Design review: a minibinder against an archaeal universal stress protein

The target is a universal stress protein from Archaea: MFERIMIATDGSKHSERAAAVGIELARLSGGSVTIVYVADTGRLSHLPEDMALASIRDLLIKEGENATAFIGEMAERSGVASTKMVVEGNPGEELVRVAEEVGVNAIVIGSCGRSGLEKFLLGSVAEKVVRTSTVPVITVPGEKVCD

The starting binder has 66 residues: MTREELEREWRRRARALAAELERIFGIRFPSFTEEDGRLEFTAEAEDEDNPASPFTLHMRRPDADQ

Here is the predicted structure of the unmutated complex.
Amino acid sequence: MFERIMIATDGSKHSERAAAVGIELARLSGGSVTIVYVADTGRLSHLPEDMALASIRDLLIKEGENATAFIGEMAERSGVASTKMVVEGNPGEELVRVAEEVGVNAIVIGSCGRSGLEKFLLGSVAEKVVRTSTVPVITVPGEKVCD
Amino acid sequence: MTREELEREWRRRARALAAELERIFGIRFPSFTEEDGRLEFTAEAEDEDNPASPFTLHMRRPDADQ
Repeated sequence: MFERIMIATDGSKHSERAAAVGIELARLSGGSVTIVYVADTGRLSHLPEDMALASIRDLLIKEGENATAFIGEMAERSGVASTKMVVEGNPGEELVRVAEEVGVNAIVIGSCGRSGLEKFLLGSVAEKVVRTSTVPVITVPGEKVCD
Repeated sequence: MTREELEREWRRRARALAAELERIFGIRFPSFTEEDGRLEFTAEAEDEDNPASPFTLHMRRPDADQ
């Protein structure tokens, strides 16, 4: 049932707690994880393509490689097989697309609680994934309060 | 199968998935809520030794007309 789990990361400490949950779920289920970082290059579409866009894109890709490698090491230490992916696009849309393409059974993604607006307040990426995913989504608070 | 039967099956499968998570992580989902075609199960988070707690399981109804 939890044989193929997608772990979404944005490189933040919040996503590391979500990663720990996803890795443990896979470990106890005898499954594997697919670790996905989405480089949000859609915000850059209005910049000149041959200049700043290429440089910023490369930085986002490198950040994704570093973030997924870090979580890959977490999985390795737990004895859980992992596949790392860095893709470009709108994070909420790309996470759901990749989940369907890979055929994962569940998505694990970090969420954010806010003071006074507690446990039902999701970040925009997590909210989009919860609203549109065709597979179960597990949202994991990174810290008790986002600040 | 009728719409009502499909929804009962969807809820049954969602509860089974939640029960498997309870067994795997040693947590409790005391109940669930249904909102806008989604079931949500929030773990009771009193076990400080449980790395998965608290978290929320979300399951969207496979619907529209299909």

All structures and binding effects described here come from computation, not measurement.

The site has two parts. The binder's third strand pairs with the target strand running from Val137 to Val140, with binder Thr56 and His58 making backbone hydrogen bonds to target Thr139 and Val137, respectively. Alongside, the binder's first helix covers a largely hydrophobic patch that includes target Phe2, Leu25 and Leu28. Each mutant is made from, and compared with, the best design so far, called the parent.

Mutant 1 has tyrosine in place of Ile24, a helix residue resting on target Phe2, Leu25 and Leu28. It is classified as neutral for predicted affinity, and the parent stays. Tyrosine keeps both leucine contacts while losing Phe2, so its ring probably covers enough of the same surface.

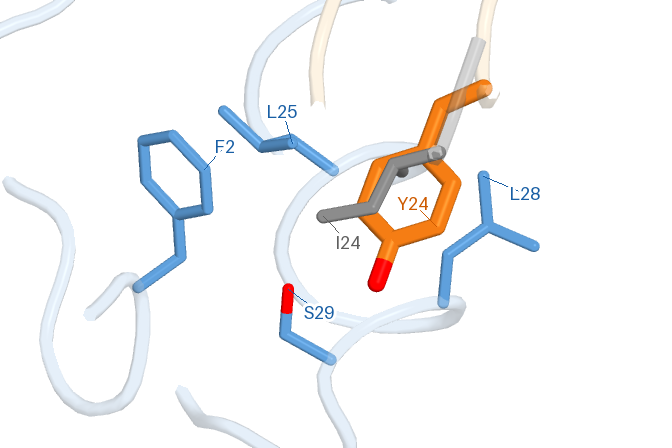
Tyrosine in place of Ile24 near target Phe2, Leu25 and Leu28, with the old side chain gray, the new one orange and target residues blue. Each close-up shows one of several predicted models, with close polar atoms joined by dashes; some don't hold up in repeat predictions, and the text doesn't count them.

Mutant 2 has arginine in place of Thr56, which pairs with target Thr139. The computed verdict is inconsequential, and the substitution is dropped. The hydrogen bonding survives, presumably because it uses only backbone atoms.

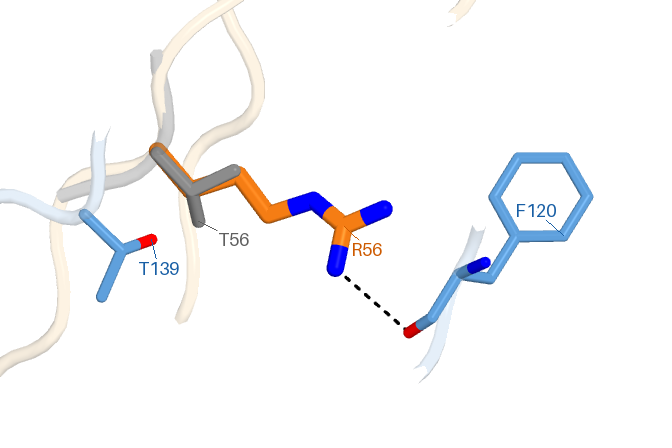
Arginine in place of Thr56, with target Phe120 and Thr139.

Mutant 3 alters the third strand, with serine in place of Thr56, asparagine in place of Leu57 and glutamate in place of Arg60. Thr56 pairs with the target strand, Leu57 grazes it, and Arg60 lies against target Thr132 while hydrogen-bonding to the Ser133 backbone. In the model, the combination appears to compromise binding, and it is set aside. No reliable bound structure emerges. Glutamate cannot donate arginine's side-chain hydrogen bond and asparagine may weaken the strand, but neither effect is isolated.

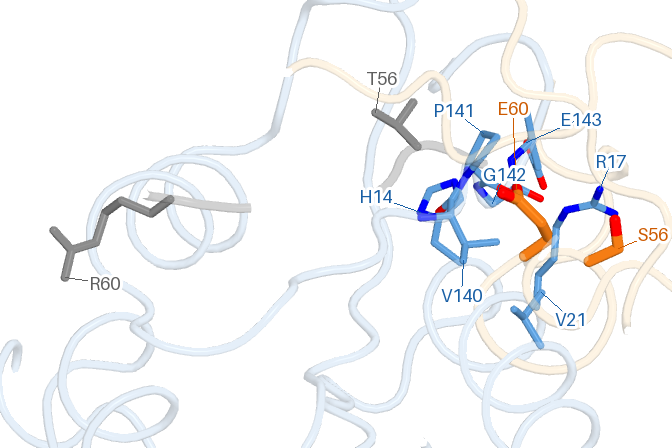
Glutamate in place of Arg60 and serine in place of Thr56, overlaid on the parent's pose, with target residues including Arg17, Val21, Val140 and Pro141.

Mutant 4 has isoleucine in place of Phe55, which contacts target Ile138 and Val140 from the third strand. It is predicted to bind far more avidly and becomes the parent. Isoleucine keeps only the Ile138 contact, while binder Phe25 now reaches target Val21. A smaller, beta-branched side chain suits a strand and may let the helix settle closer.

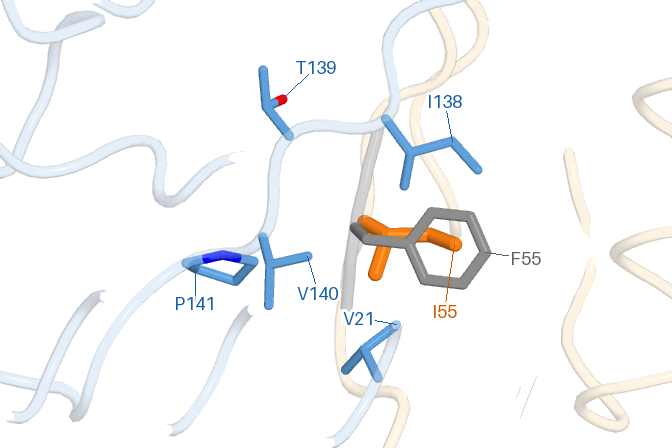
Isoleucine in place of Phe55, with target Val21, Ile138 and Val140.

Mutant 5 has glutamate in place of Ile24, phenylalanine in place of Met59 and alanine in place of Arg60. Ile24 covers target Leu25 and Leu28, Met59 touches target Pro136, and Arg60 engages target Thr132 and the Arg131 backbone. The predicted effect is strongly unfavorable, so the parent stands. The mutant cannot be placed on the target with confidence. A charge on the leucine patch and the lost arginine contacts are plausible causes, though the new ring could also contribute.

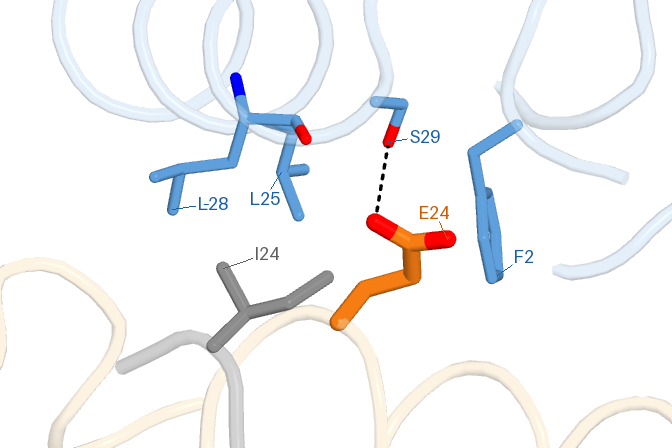
Glutamate in place of Ile24, with target Phe2, Leu25 and Leu28.

Mutant 6 has proline in place of Leu21, a helix residue seated among target Phe2, Leu25 and Ile138. The prediction classes it as affinity-reducing, and it is not kept. Proline reaches only Phe2. It probably underfills the space and, lacking a backbone amide hydrogen, may also distort the helix.

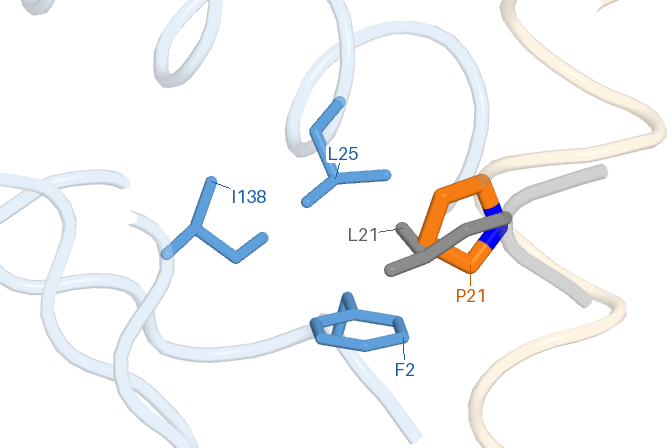
Proline in place of Leu21, with target Phe2, Leu25 and Ile138.

Mutant 7 has asparagine in place of Arg38, which leans on target Val130 from the second strand. The modelled change is inconsequential, leaving the parent as it is. Asparagine only brushes target Val130 and Arg131, suggesting that arginine's contact brings little net benefit.

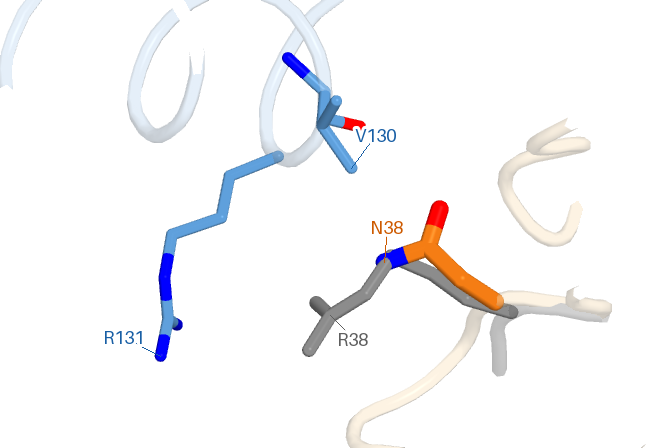
Asparagine in place of Arg38, with target Val130 and Arg131.

Mutant 8 has phenylalanine in place of Leu21, the helix residue bridging target Phe2, Leu25 and Ile138. It appears to weaken computed binding and is discarded. The ring keeps Leu25 and Ile138 but loses Phe2, and binder Ile55 comes away from target Ile138. The extra bulk may crowd the junction of helix and strand.

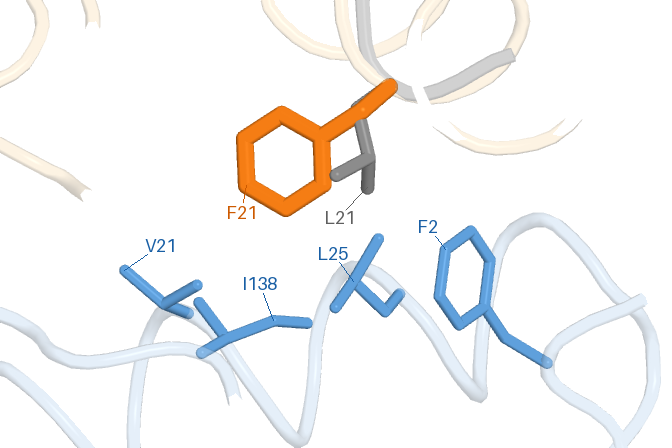
Phenylalanine in place of Leu21, with target Phe2, Val21, Leu25 and Ile138.

Mutant 9 has leucine in place of Phe25, a helix residue spanning target Val21, Glu24 and Leu25. It is expected to bind about as avidly as the parent, which is retained. Of those contacts, only the one with target Leu25 remains. The smaller footprint does not explain the unchanged result.

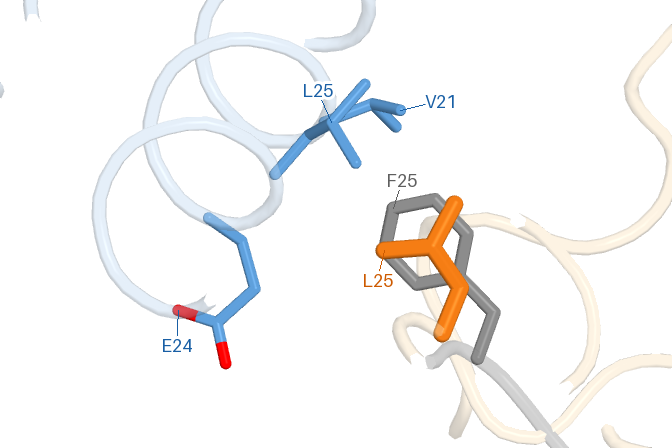
Leucine in place of Phe25, with target Val21, Glu24 and Leu25.

Mutant 10 has serine in place of Pro54, a third-strand residue that scarcely reaches target Pro141. The predicted effect is favorable, and this becomes the parent. Serine sits against Pro141, and binder Pro51 gains a contact with target Val21. Removing proline's backbone constraint may let this stretch fit the surface better.

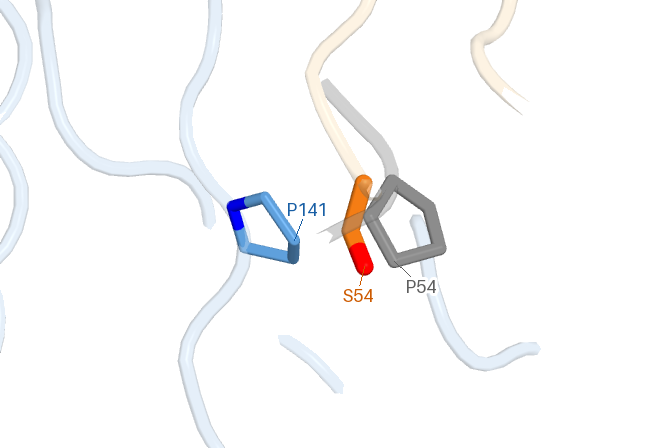
Serine in place of Pro54, with target Pro141.

Mutant 11 has leucine in place of Glu20, serine in place of Arg60 and tyrosine in place of Gln66. From the helix, Glu20 hydrogen-bonds to the target's Met1 backbone and touches its Phe2. Arg60 bonds to the backbone of target Arg131 and Ser133 and rests on Thr132, while the terminal Gln66 has no lasting contact. The set is predicted to be affinity-reducing and is dropped. Leucine contacts target Met1 and Phe2 without the hydrogen bond, serine only skims the target, and tyrosine stays free. The lost hydrogen bonds are a likely cost, though the substitutions cannot be separated.

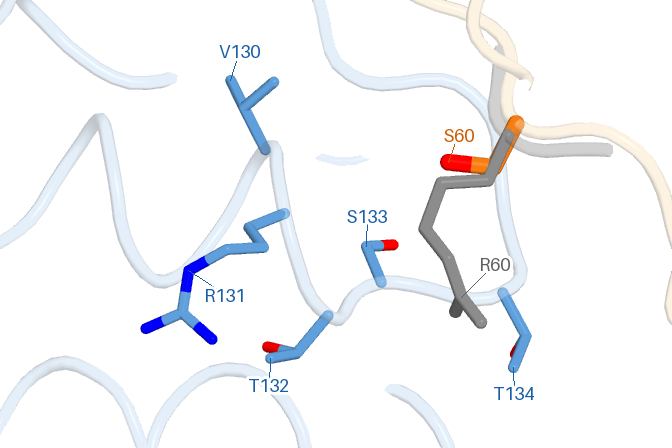
Serine in place of Arg60, with target Val130 through Thr134.

Mutant 12 has aspartate in place of Glu20, phenylalanine in place of Leu21 and phenylalanine in place of Gln66. Glu20 engages target Met1 and Phe2, Leu21 meets target Phe2, Leu25 and Ile138, and Gln66 is free. The computed verdict is strongly detrimental, and the parent stays. Aspartate hardly reaches Met1, Phe21 keeps leucine's partners, and Phe66 finds none. Binder Ile24 and Pro51 lose target Leu25 and Val21, respectively. The shorter acid may compound the crowding inferred for mutant 8.

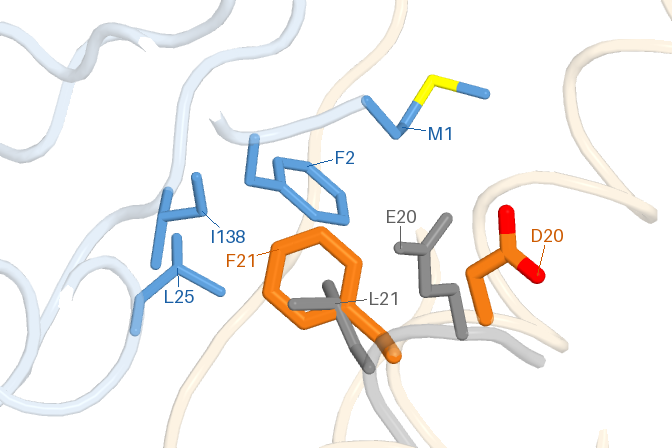
Phenylalanine in place of Leu21 and aspartate in place of Glu20, with target Met1, Phe2, Leu25 and Ile138.

Mutant 13 has valine in place of Phe25, tryptophan in place of Arg38 and methionine in place of His58. Phe25 spans target Val21, Glu24 and Leu25, and Arg38 touches target Val130. His58 contacts target Val130, Val137 and Thr139, with a hydrogen bond to the last. Together the substitutions appear to compromise predicted binding, and none is kept. Tryptophan spreads over target Leu122, Glu127, Val130 and Arg131, but valine nearly loses the target helix. Methionine preserves the strand pairing without the bond to Thr139. These losses may outweigh whatever tryptophan adds.

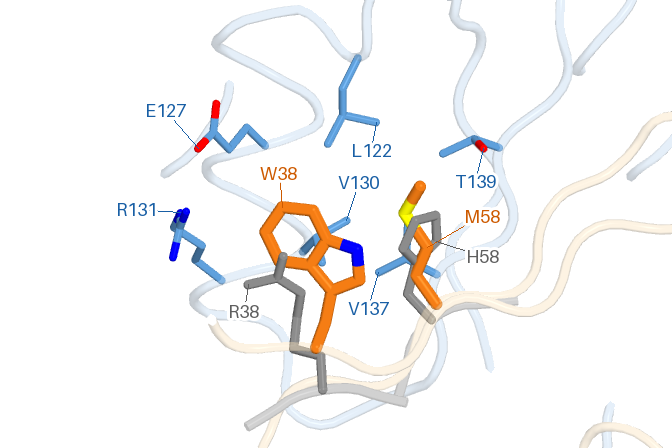
Methionine in place of His58 and tryptophan in place of Arg38, with target Leu122, Glu127, Val130, Arg131, Val137 and Thr139.

Mutant 14 has aspartate in place of Ile55, which rests on target Ile138. It is expected to bind far less avidly than the parent and is discarded. The model finds no dependable binding arrangement. Burying a carboxylate against this hydrophobic surface is probably costly, and aspartate is also a poor strand former.

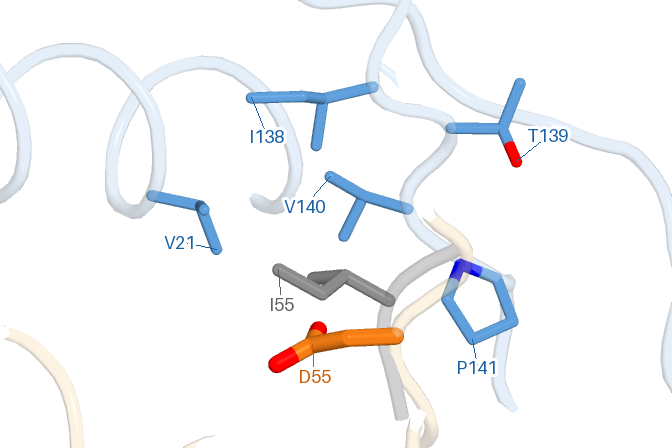
Aspartate in place of Ile55, overlaid on the parent's pose, with target Val21, Ile138 and Val140.

Mutant 15 has valine in place of Met59, a third-strand residue touching target Pro136. The modelled effect is favorable, making this the parent. Valine has no persistent target contact, while binder Pro51 gains target Arg17 and binder Ile24 loses target Phe2. These contacts offer no clear explanation, but valine's preference for strands may steady the pairing segment.

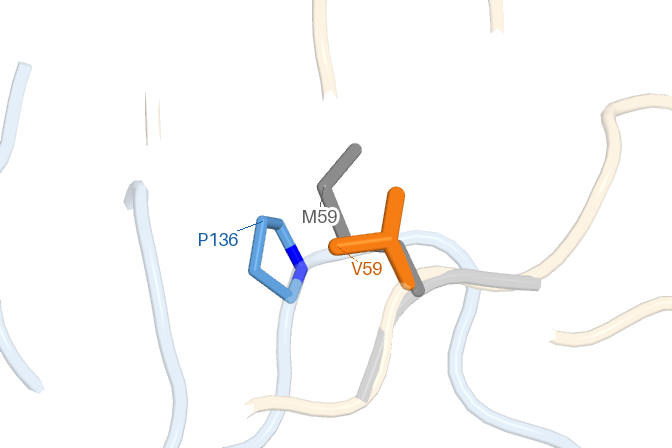
Valine in place of Met59, with target Pro136.

Mutant 16 has arginine in place of Ser31, a first-strand residue with no stable target contact. Its computed classification is affinity-neutral, and the parent is unchanged. Arginine also finds no partner on the target, which probably accounts for the result.

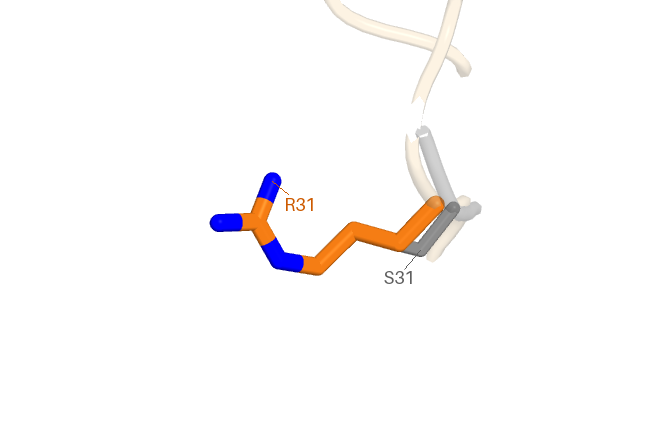
Arginine in place of Ser31, with no target residue near enough to draw.

Mutant 17 has threonine in place of Pro30 on the first strand, plus isoleucine in place of Arg38 and serine in place of Glu40 on the second. Of the old residues, only Arg38 steadily touches the target, at Val130. The predicted verdict is beneficial, and all three substitutions pass into the parent. Isoleucine contacts target Val130 and Arg131, while the other two remain off the interface. Binder Arg60 now lies against target Arg131, and binder Ser54 loses target Pro141. Removing a positive charge near Arg131 may help, as may relieving a strand of proline, but no single substitution can be credited.

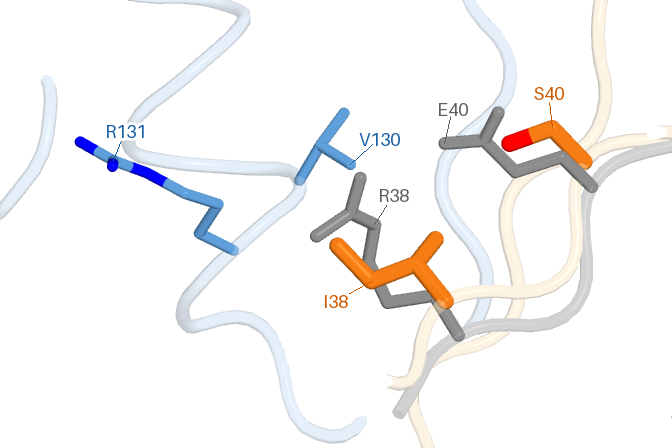
Isoleucine in place of Arg38 and serine in place of Glu40, with target Val130 and Arg131.

Mutant 18 has phenylalanine in place of Leu17, a helix residue lying on target Phe2 and Pro136. It appears neutral in the prediction and is not adopted. The ring keeps both contacts and adds target Met1, which may be too mobile at the chain end to offer much.

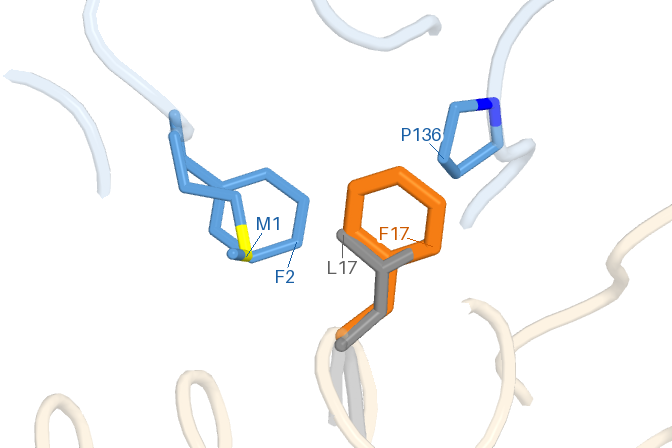
Phenylalanine in place of Leu17, with target Met1, Phe2 and Pro136.

The best design of the series is mutant 17, predicted to bind far better than the start. It carries Thr30, Ile38, Ser40, Ser54, Ile55 and Val59, and its interface is modelled with confidence.

Its sequence is: MTREELEREWRRRARALAAELERIFGIRFTSFTEEDGILSFTAEAEDEDNPASSITLHVRRPDADQ

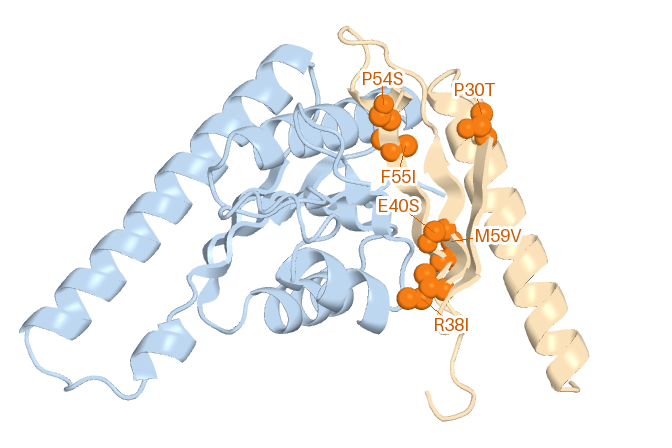
The whole final complex, with the target pale blue, the binder pale orange and side chains that differ from the start as orange spheres.

The predictions favor a binder that pairs a strand with target Val137 to Thr139 and lays a hydrophobic helix face beside it. On that strand, binder position 55 wants a compact hydrophobic side chain against target Ile138, with isoleucine far ahead of both phenylalanine and aspartate. Position 56 works through its backbone and tolerates arginine. Serine is preferred to proline at 54, and valine to methionine at 59. Binder His58 and Arg60 supply hydrogen bonds that seem worth keeping, although they are only ever replaced alongside other residues.

On the binder's helix, the predictions favor leucine at 21, among target Phe2, Leu25 and Ile138. Its neighbours are more permissive, accepting phenylalanine at 17, tyrosine at 24 and leucine at 25 without gain. Glutamate at 20 and, on the second strand, isoleucine at 38 are reasonable choices, though their support comes from combined substitutions. The predictions argue most directly against aspartate at 55 and against proline or phenylalanine at 21, and more tentatively against a charge at 24 or the loss of arginine at 60.